User: The target is a lipoprotein from Enterobacteriaceae.

Target sequence: MFFLSGCTVGDYVRPLLPGNISLQDGRVCSKPDDGSMISNYILYEGKYGNVVKLKKLTGQFEPVCIDISELSSDVTYIGKYMLSSGSKKEYYGFSIIRTGVRILRLDDNHIK

Starting minibinder: SKLMQELQKELGKSEVENKRLFQYGMENPEYFPIWEEVMEEVGDDEDKLEVEMLRKMAKALANQ

The predicted pose of the binder on its target:
Amino acid sequence: MFFLSGCTVGDYVRPLLPGNISLQDGRVCSKPDDGSMISNYILYEGKYGNVVKLKKLTGQFEPVCIDISELSSDVTYIGKYMLSSGSKKEYYGFSIIRTGVRILRLDDNHIK
Amino acid sequence: SKLMQELQKELGKSEVENKRLFQYGMENPEYFPIWEEVMEEVGDDEDKLEVEMLRKMAKALANQ
């Protein structure tokens, strides 16, 4: 990002917040906060970038869920999405790996 | 896909190179505005998302 015009107030770099996800019954679900909607949701393979799930916008309180059958074992996936409430937009990220019949959450500090 | 094949000709890059560029754009916060723009334009179309993201990234890098 060195010397890009995006370093001014008008080109604010948006940090990723830790995603609010649940890992139950062979599913990973991203849950919006009260009064917000998930938008610009993407789940992709961390190594090759293959997209697994894409969702432009959900309704209020509507989660986005991925079933374990949609994932390959021993592959890391990265999820990113926005929560919007009024004019405020916040970016969220998480990473997961499927190992056999389980889905495990990885350390969010490795998500840029 | 036909869209990715056309993009390969347009950009002069292999499929593997384009996949790596896509991942770079998704990992780098300075490209989040491009990601937002692409999602607004293409909605939930997974094939178009990857292609349009790559096209806009290539333009941004060429203008540096």

All structures and binding outcomes here are computed predictions, not measurements. What does the first trial, K19H/F32W, do?

Advisor: The modelled interaction gets weaker. In the starting binder, Lys19 hydrogen-bonds to target Asn50, and Phe32 rests against target Leu16 and Tyr91. Histidine may be too short or tryptophan too bulky, but the variant cannot be placed reliably enough to tell.

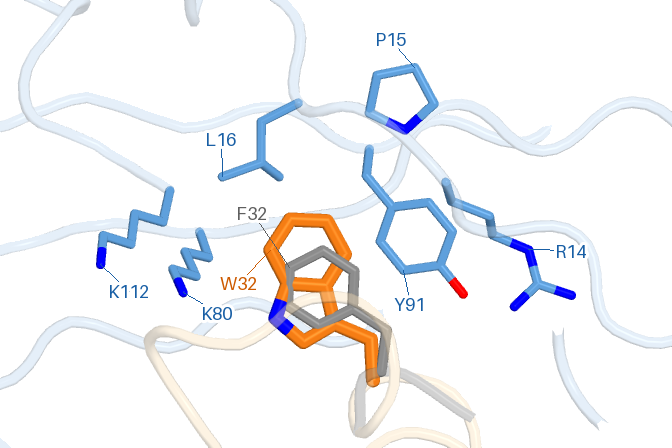
F32W, overlaid on the earlier design's pose, with the old side chain gray, the new one orange and target residues, including Leu16 and Tyr91, blue. Here and below, any dashes link polar atoms that lie close in one sampled model; the text follows the consensus of the predictions, so the two can differ.

User: What about E36H/L49I?

Advisor: The calculation disfavors it. Binder Glu36 forms a salt bridge with target Arg14 and a hydrogen bond with target Tyr91, while binder Leu49 meets target Leu54. The new contacts are uncertain, though losing the negative charge is a plausible cost.

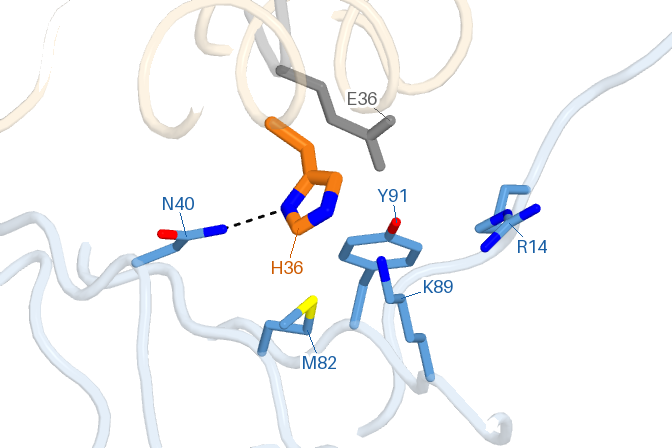
E36H near target Arg14, Met82 and Tyr91.

User: And Q23M/L49F/E50Q?

Advisor: This is favored and becomes the working design. Binder Met23 trades glutamine's hydrogen bond to the target's Gly46 backbone for packing against Tyr44 and Gly46. Binder Phe49 reaches target Ile42 as well as Leu54, and Gln50 adds a hydrogen bond to the target's Gly49 backbone. Better coverage of nonpolar surface may help, but the mutations share the credit.

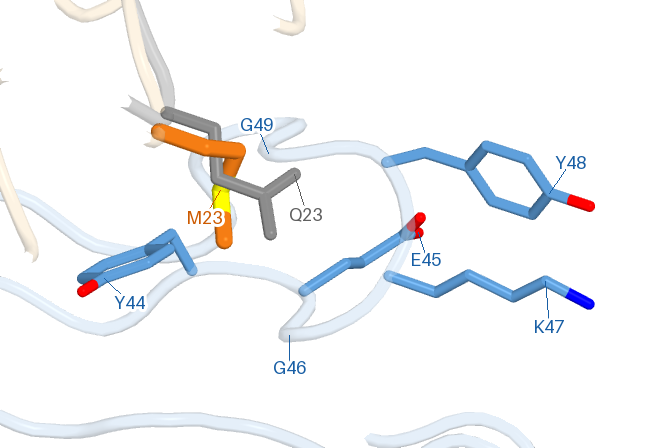
Q23M beside target Tyr44 and Gly46.

User: How does M23Q/E36I compare with that?

Advisor: It makes the modelled interaction much weaker, with no dependable placement. In the working design, Met23 covers target Tyr44, and Glu36 pairs with target Lys89 and hydrogen-bonds to Tyr91. Isoleucine can make neither polar interaction, which may contribute.

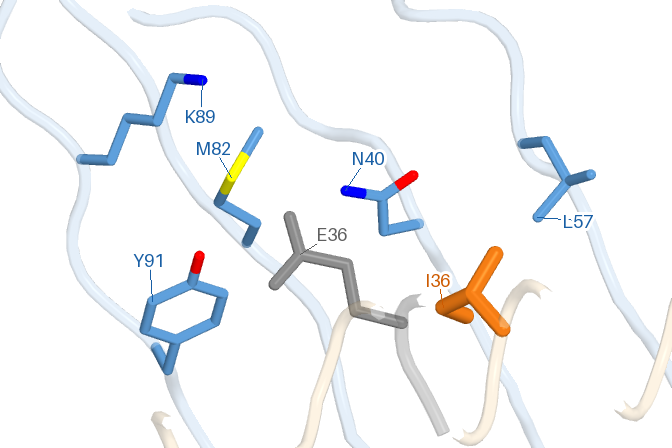
E36I near target Met82, Lys89 and Tyr91.

User: What happens with M23Q/W35M/D44E?

Advisor: The prediction is essentially unchanged, so the working design stays. Binder Trp35 lies against target Ile42, Lys80, Tyr81 and Tyr91, whereas methionine only grazes Asn40 and Ile42. Meanwhile, binder Gln23 bonds to the target backbone, and Glu44 extends its packing from target Lys55 to Leu54 and Lys56. Gains and losses may cancel.

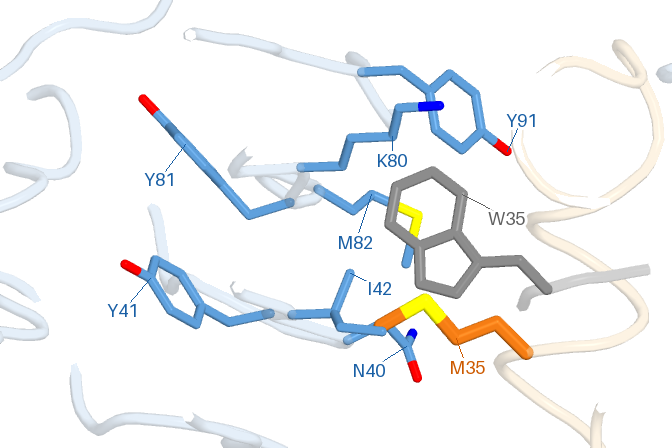
W35M among target Ile42, Lys80 and Tyr91.

User: And M39H/F49Y?

Advisor: The pair is disfavored by the calculation. Binder Met39 touches target Asn40, Leu54 and Lys56; histidine shifts to Asn40 and Tyr41, gaining a backbone hydrogen bond but leaving the leucine. Binder Tyr49 keeps phenylalanine's partners. The cost could be lost nonpolar packing or the added hydroxyl.

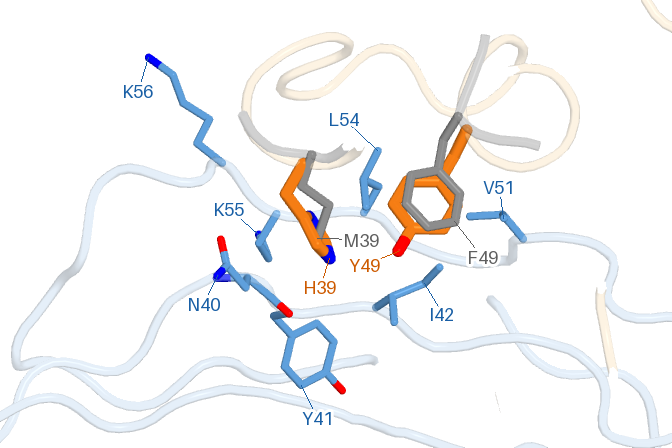
M39H/F49Y with target Asn40, Tyr41, Ile42 and Leu54.

User: What does D44L/F49W do?

Advisor: The modelled interaction gets far weaker, and the binder's position is unresolved. Leucine's side chain cannot replace binder Asp44's hydrogen bond to the target's Lys56 backbone. Tryptophan may also be too large for the spot at target Ile42 and Leu54.

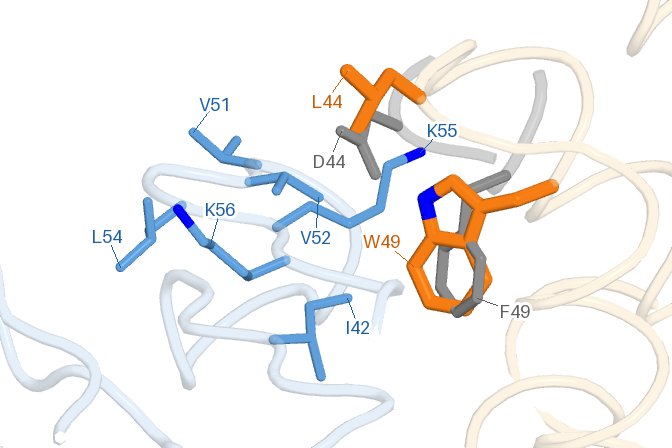
D44L/F49W with target Ile42, Leu54 and Lys56.

User: How about F22H/Q50L?

Advisor: The calculation strongly disfavors it and gives no trustworthy arrangement. Binder Phe22 sits against target Tyr44 and Gly49, and binder Gln50 bonds to that glycine's backbone. Making a packing residue more polar and a hydrogen-bonding residue nonpolar could spoil both contacts.

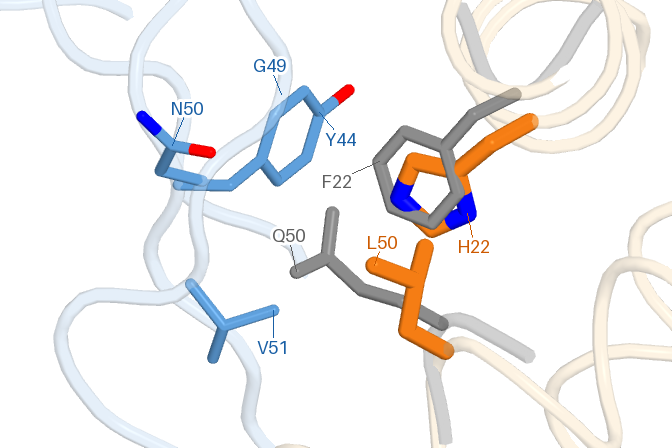
F22H/Q50L near target Tyr44 and Gly49.

User: What comes of M39F/E46F/Q50N?

Advisor: The modelled interaction stays about level, and the mutations are not kept. Binder Phe39 gains target Tyr41 and Ile42 but leaves Lys56. Binder Phe46 spreads along target Val51 through Leu54, giving up glutamate's backbone hydrogen bond, and the shorter Asn50 loses the bond to target Gly49. Added packing may offset the lost bonds.

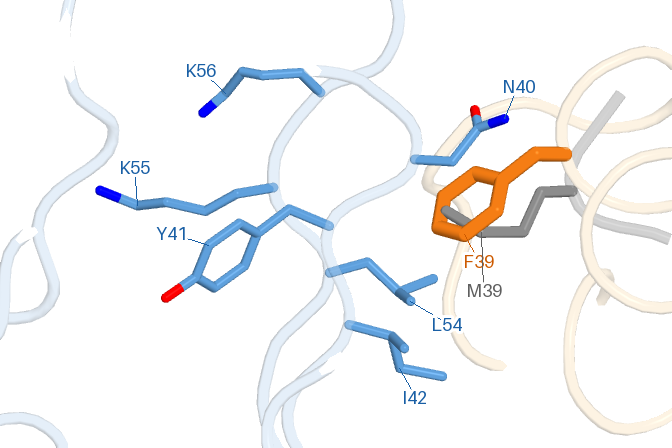
M39F among target Asn40, Tyr41, Ile42 and Leu54.

User: And M23Q/D44E?

Advisor: The modelled interaction gets stronger, making this the working design. Binder Gln23 exchanges methionine's packing for a hydrogen bond to the target's Gly46 backbone. Binder Glu44, one carbon longer than aspartate, keeps the bond to the target's Lys56 backbone and also reaches Leu54. This variant differs from M23Q/W35M/D44E only in retaining Trp35, so the calculation prefers tryptophan there, probably for its broad packing surface.

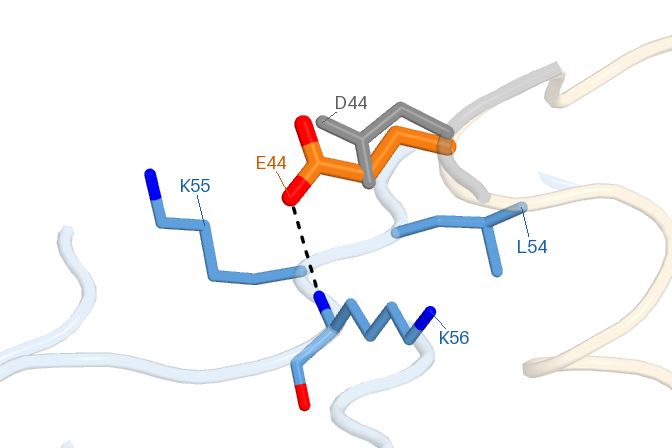
D44E beside target Leu54, Lys55 and Lys56.

User: What about P33I/E44A?

Advisor: It is heavily disfavored by the calculation, and no reliable complex emerges. Alanine lacks the reach and carboxylate that binder Glu44 uses along target Leu54 to Lys56. Binder Pro33 has no consistent target contact, but replacing it could alter its helix.

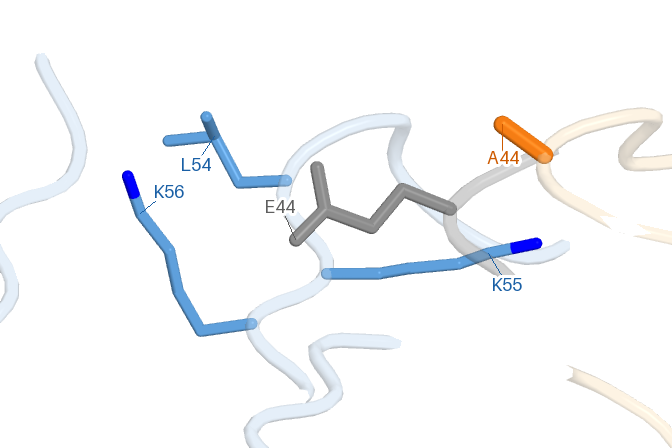
E44A beside target Leu54, Lys55 and Lys56.

User: How does F32L/P33Y fare?

Advisor: Predicted binding weakens. Binder Leu32 keeps target Tyr91 but loses Leu16, perhaps because spanning both takes a larger side chain. Binder Tyr33, like proline, makes no lasting contact, and Gln50 regains its bond to target Gly49 without rescuing the variant.

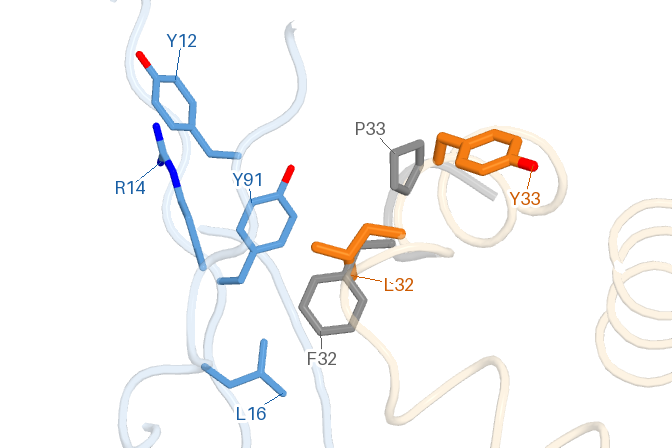
F32L/P33Y near target Leu16 and Tyr91.

User: And Q23M/L54I?

Advisor: The modelled interaction gets much stronger, and this becomes the working design. Binder Met23 replaces glutamine's backbone bond with packing on target Tyr44, Gly46 and Gly49. Binder Lys19 and Gln50 gain hydrogen bonds to target Asn50 and Gly49, respectively. The binder's own position 54 has no steady target contact before or after, but could act through helix packing, so methionine cannot take sole credit.

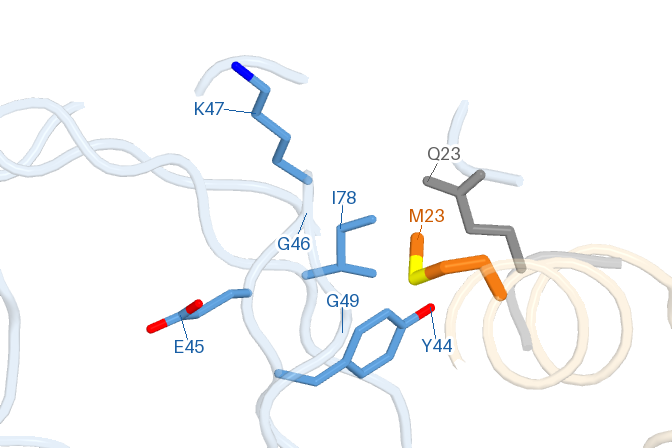
Q23M beside target Tyr44, Gly46 and Gly49.

User: What does M23H/Q50E give?

Advisor: A weaker modelled interaction. Binder His23 keeps target Tyr44 but loses both glycines, and binder Glu50 only brushes the target loop around Gly49. Unlike glutamine, charged glutamate cannot donate a hydrogen bond, which may explain why the backbone bond disappears.

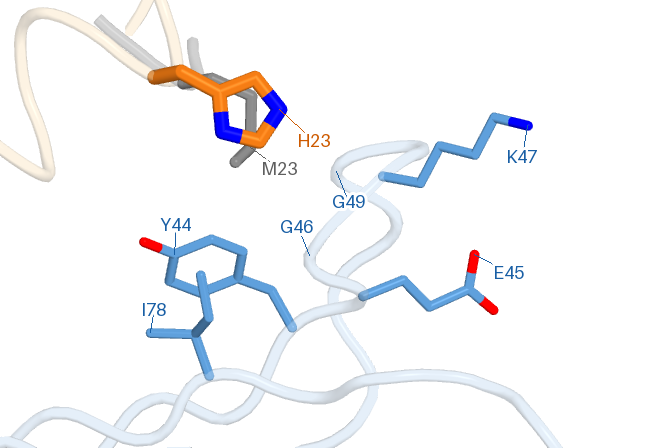
M23H near target Tyr44, Gly46 and Gly49.

User: How about M23H/F32Y/W35M?

Advisor: This trial is disfavored by the calculation. Binder His23 loses target Gly49 but bonds to the backbone at Gly46 and Lys47, and binder Tyr32 swaps target Leu16 for Lys80. Of tryptophan's partners, binder Met35 retains only target Tyr91. That loss fits the earlier preference for Trp35, though it is not isolated here.

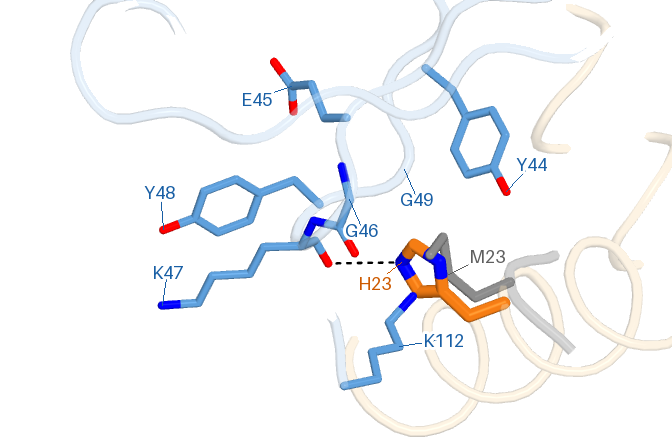
M23H with target Tyr44, Gly46 and Lys47.

User: And N18L/M23Q/Y31F?

Advisor: The modelled interaction weakens. Binder Gln23 bonds to the target backbone at Gly46 and Lys47 but leaves Tyr44, and binder Pro29 loses target Val13. Binder positions 18 and 31 make no stable target contact in either form. Glutamine also appears in a favored variant, so these contacts do not settle the cause.

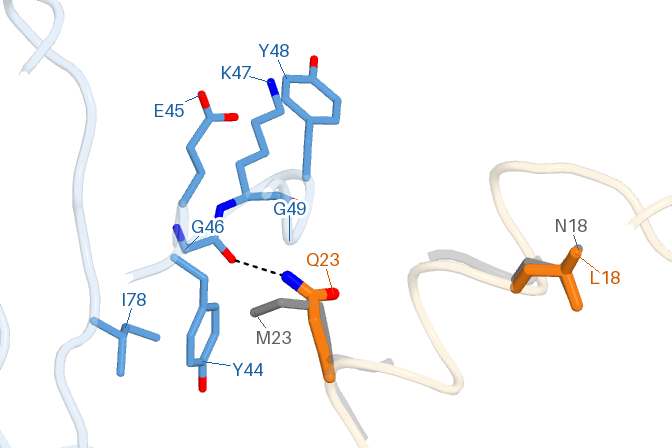
M23Q and N18L with target Tyr44, Gly46 and Lys47.

User: What happens with K13M/D45N/Q50H?

Advisor: The calculation disfavors it by a wide margin. Binder His50 merely skims target Gly49, losing glutamine's hydrogen bond, and binder Lys19 and Trp35 lose theirs to target Asn50 and Asn40. Binder position 13 still makes no steady contact and 45 still grazes target Leu54, although both lose a charge. The missing bonds may contribute, but no single mutation can be blamed.

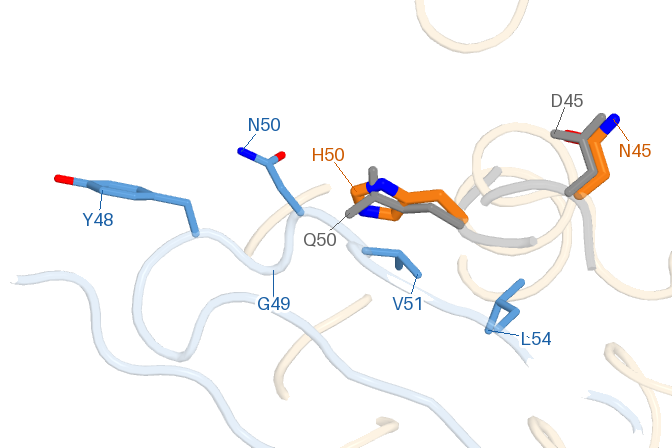
Q50H and D45N with target Gly49, Asn50 and Leu54.

User: Which design comes out best overall?

Advisor: The one carrying Q23M/D44E/L49F/E50Q/L54I, whose modelled interaction is much stronger than the starting binder's and whose interface is confidently predicted.

Its sequence: SKLMQELQKELGKSEVENKRLFMYGMENPEYFPIWEEVMEEVGEDEDKFQVEMIRKMAKALANQ

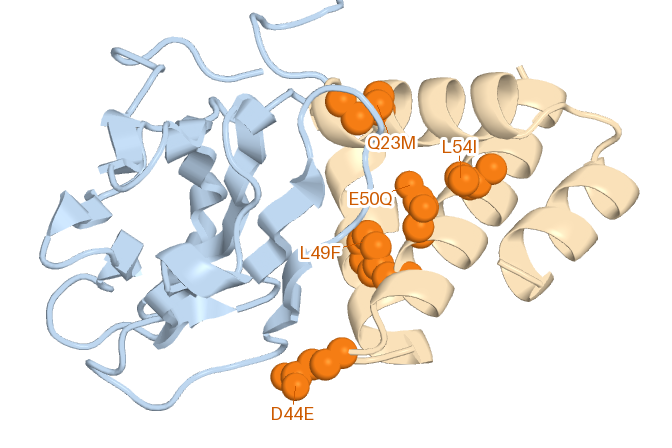
The whole final complex, with the target pale blue, the binder pale orange and side chains that differ from the start as orange spheres.

User: What does this target want from a binder?

Advisor: The predictions favor broad nonpolar packing across the target's strands and adjoining loops. Binder Trp35, against target Ile42, Lys80 and Tyr91, has the most direct support; the other preferences are inferred from combined mutations. These place binder Phe22 and Met23 at target Tyr44, Phe32 at target Leu16 and Tyr91, and Met39 and Phe49 at target Leu54.

Around that surface, they favor polar side chains with the reach to find a partner: binder Glu36 for target Lys89 and Tyr91, Glu44 for the target's Lys56 backbone, Gln50 for its Gly49 backbone, and Lys19 for its Asn50.

They disfavor variants with nonpolar residues at binder positions 36, 44 or 50, histidine at the interface positions tried, or replacements for Phe32 and Phe49, even by larger aromatic rings.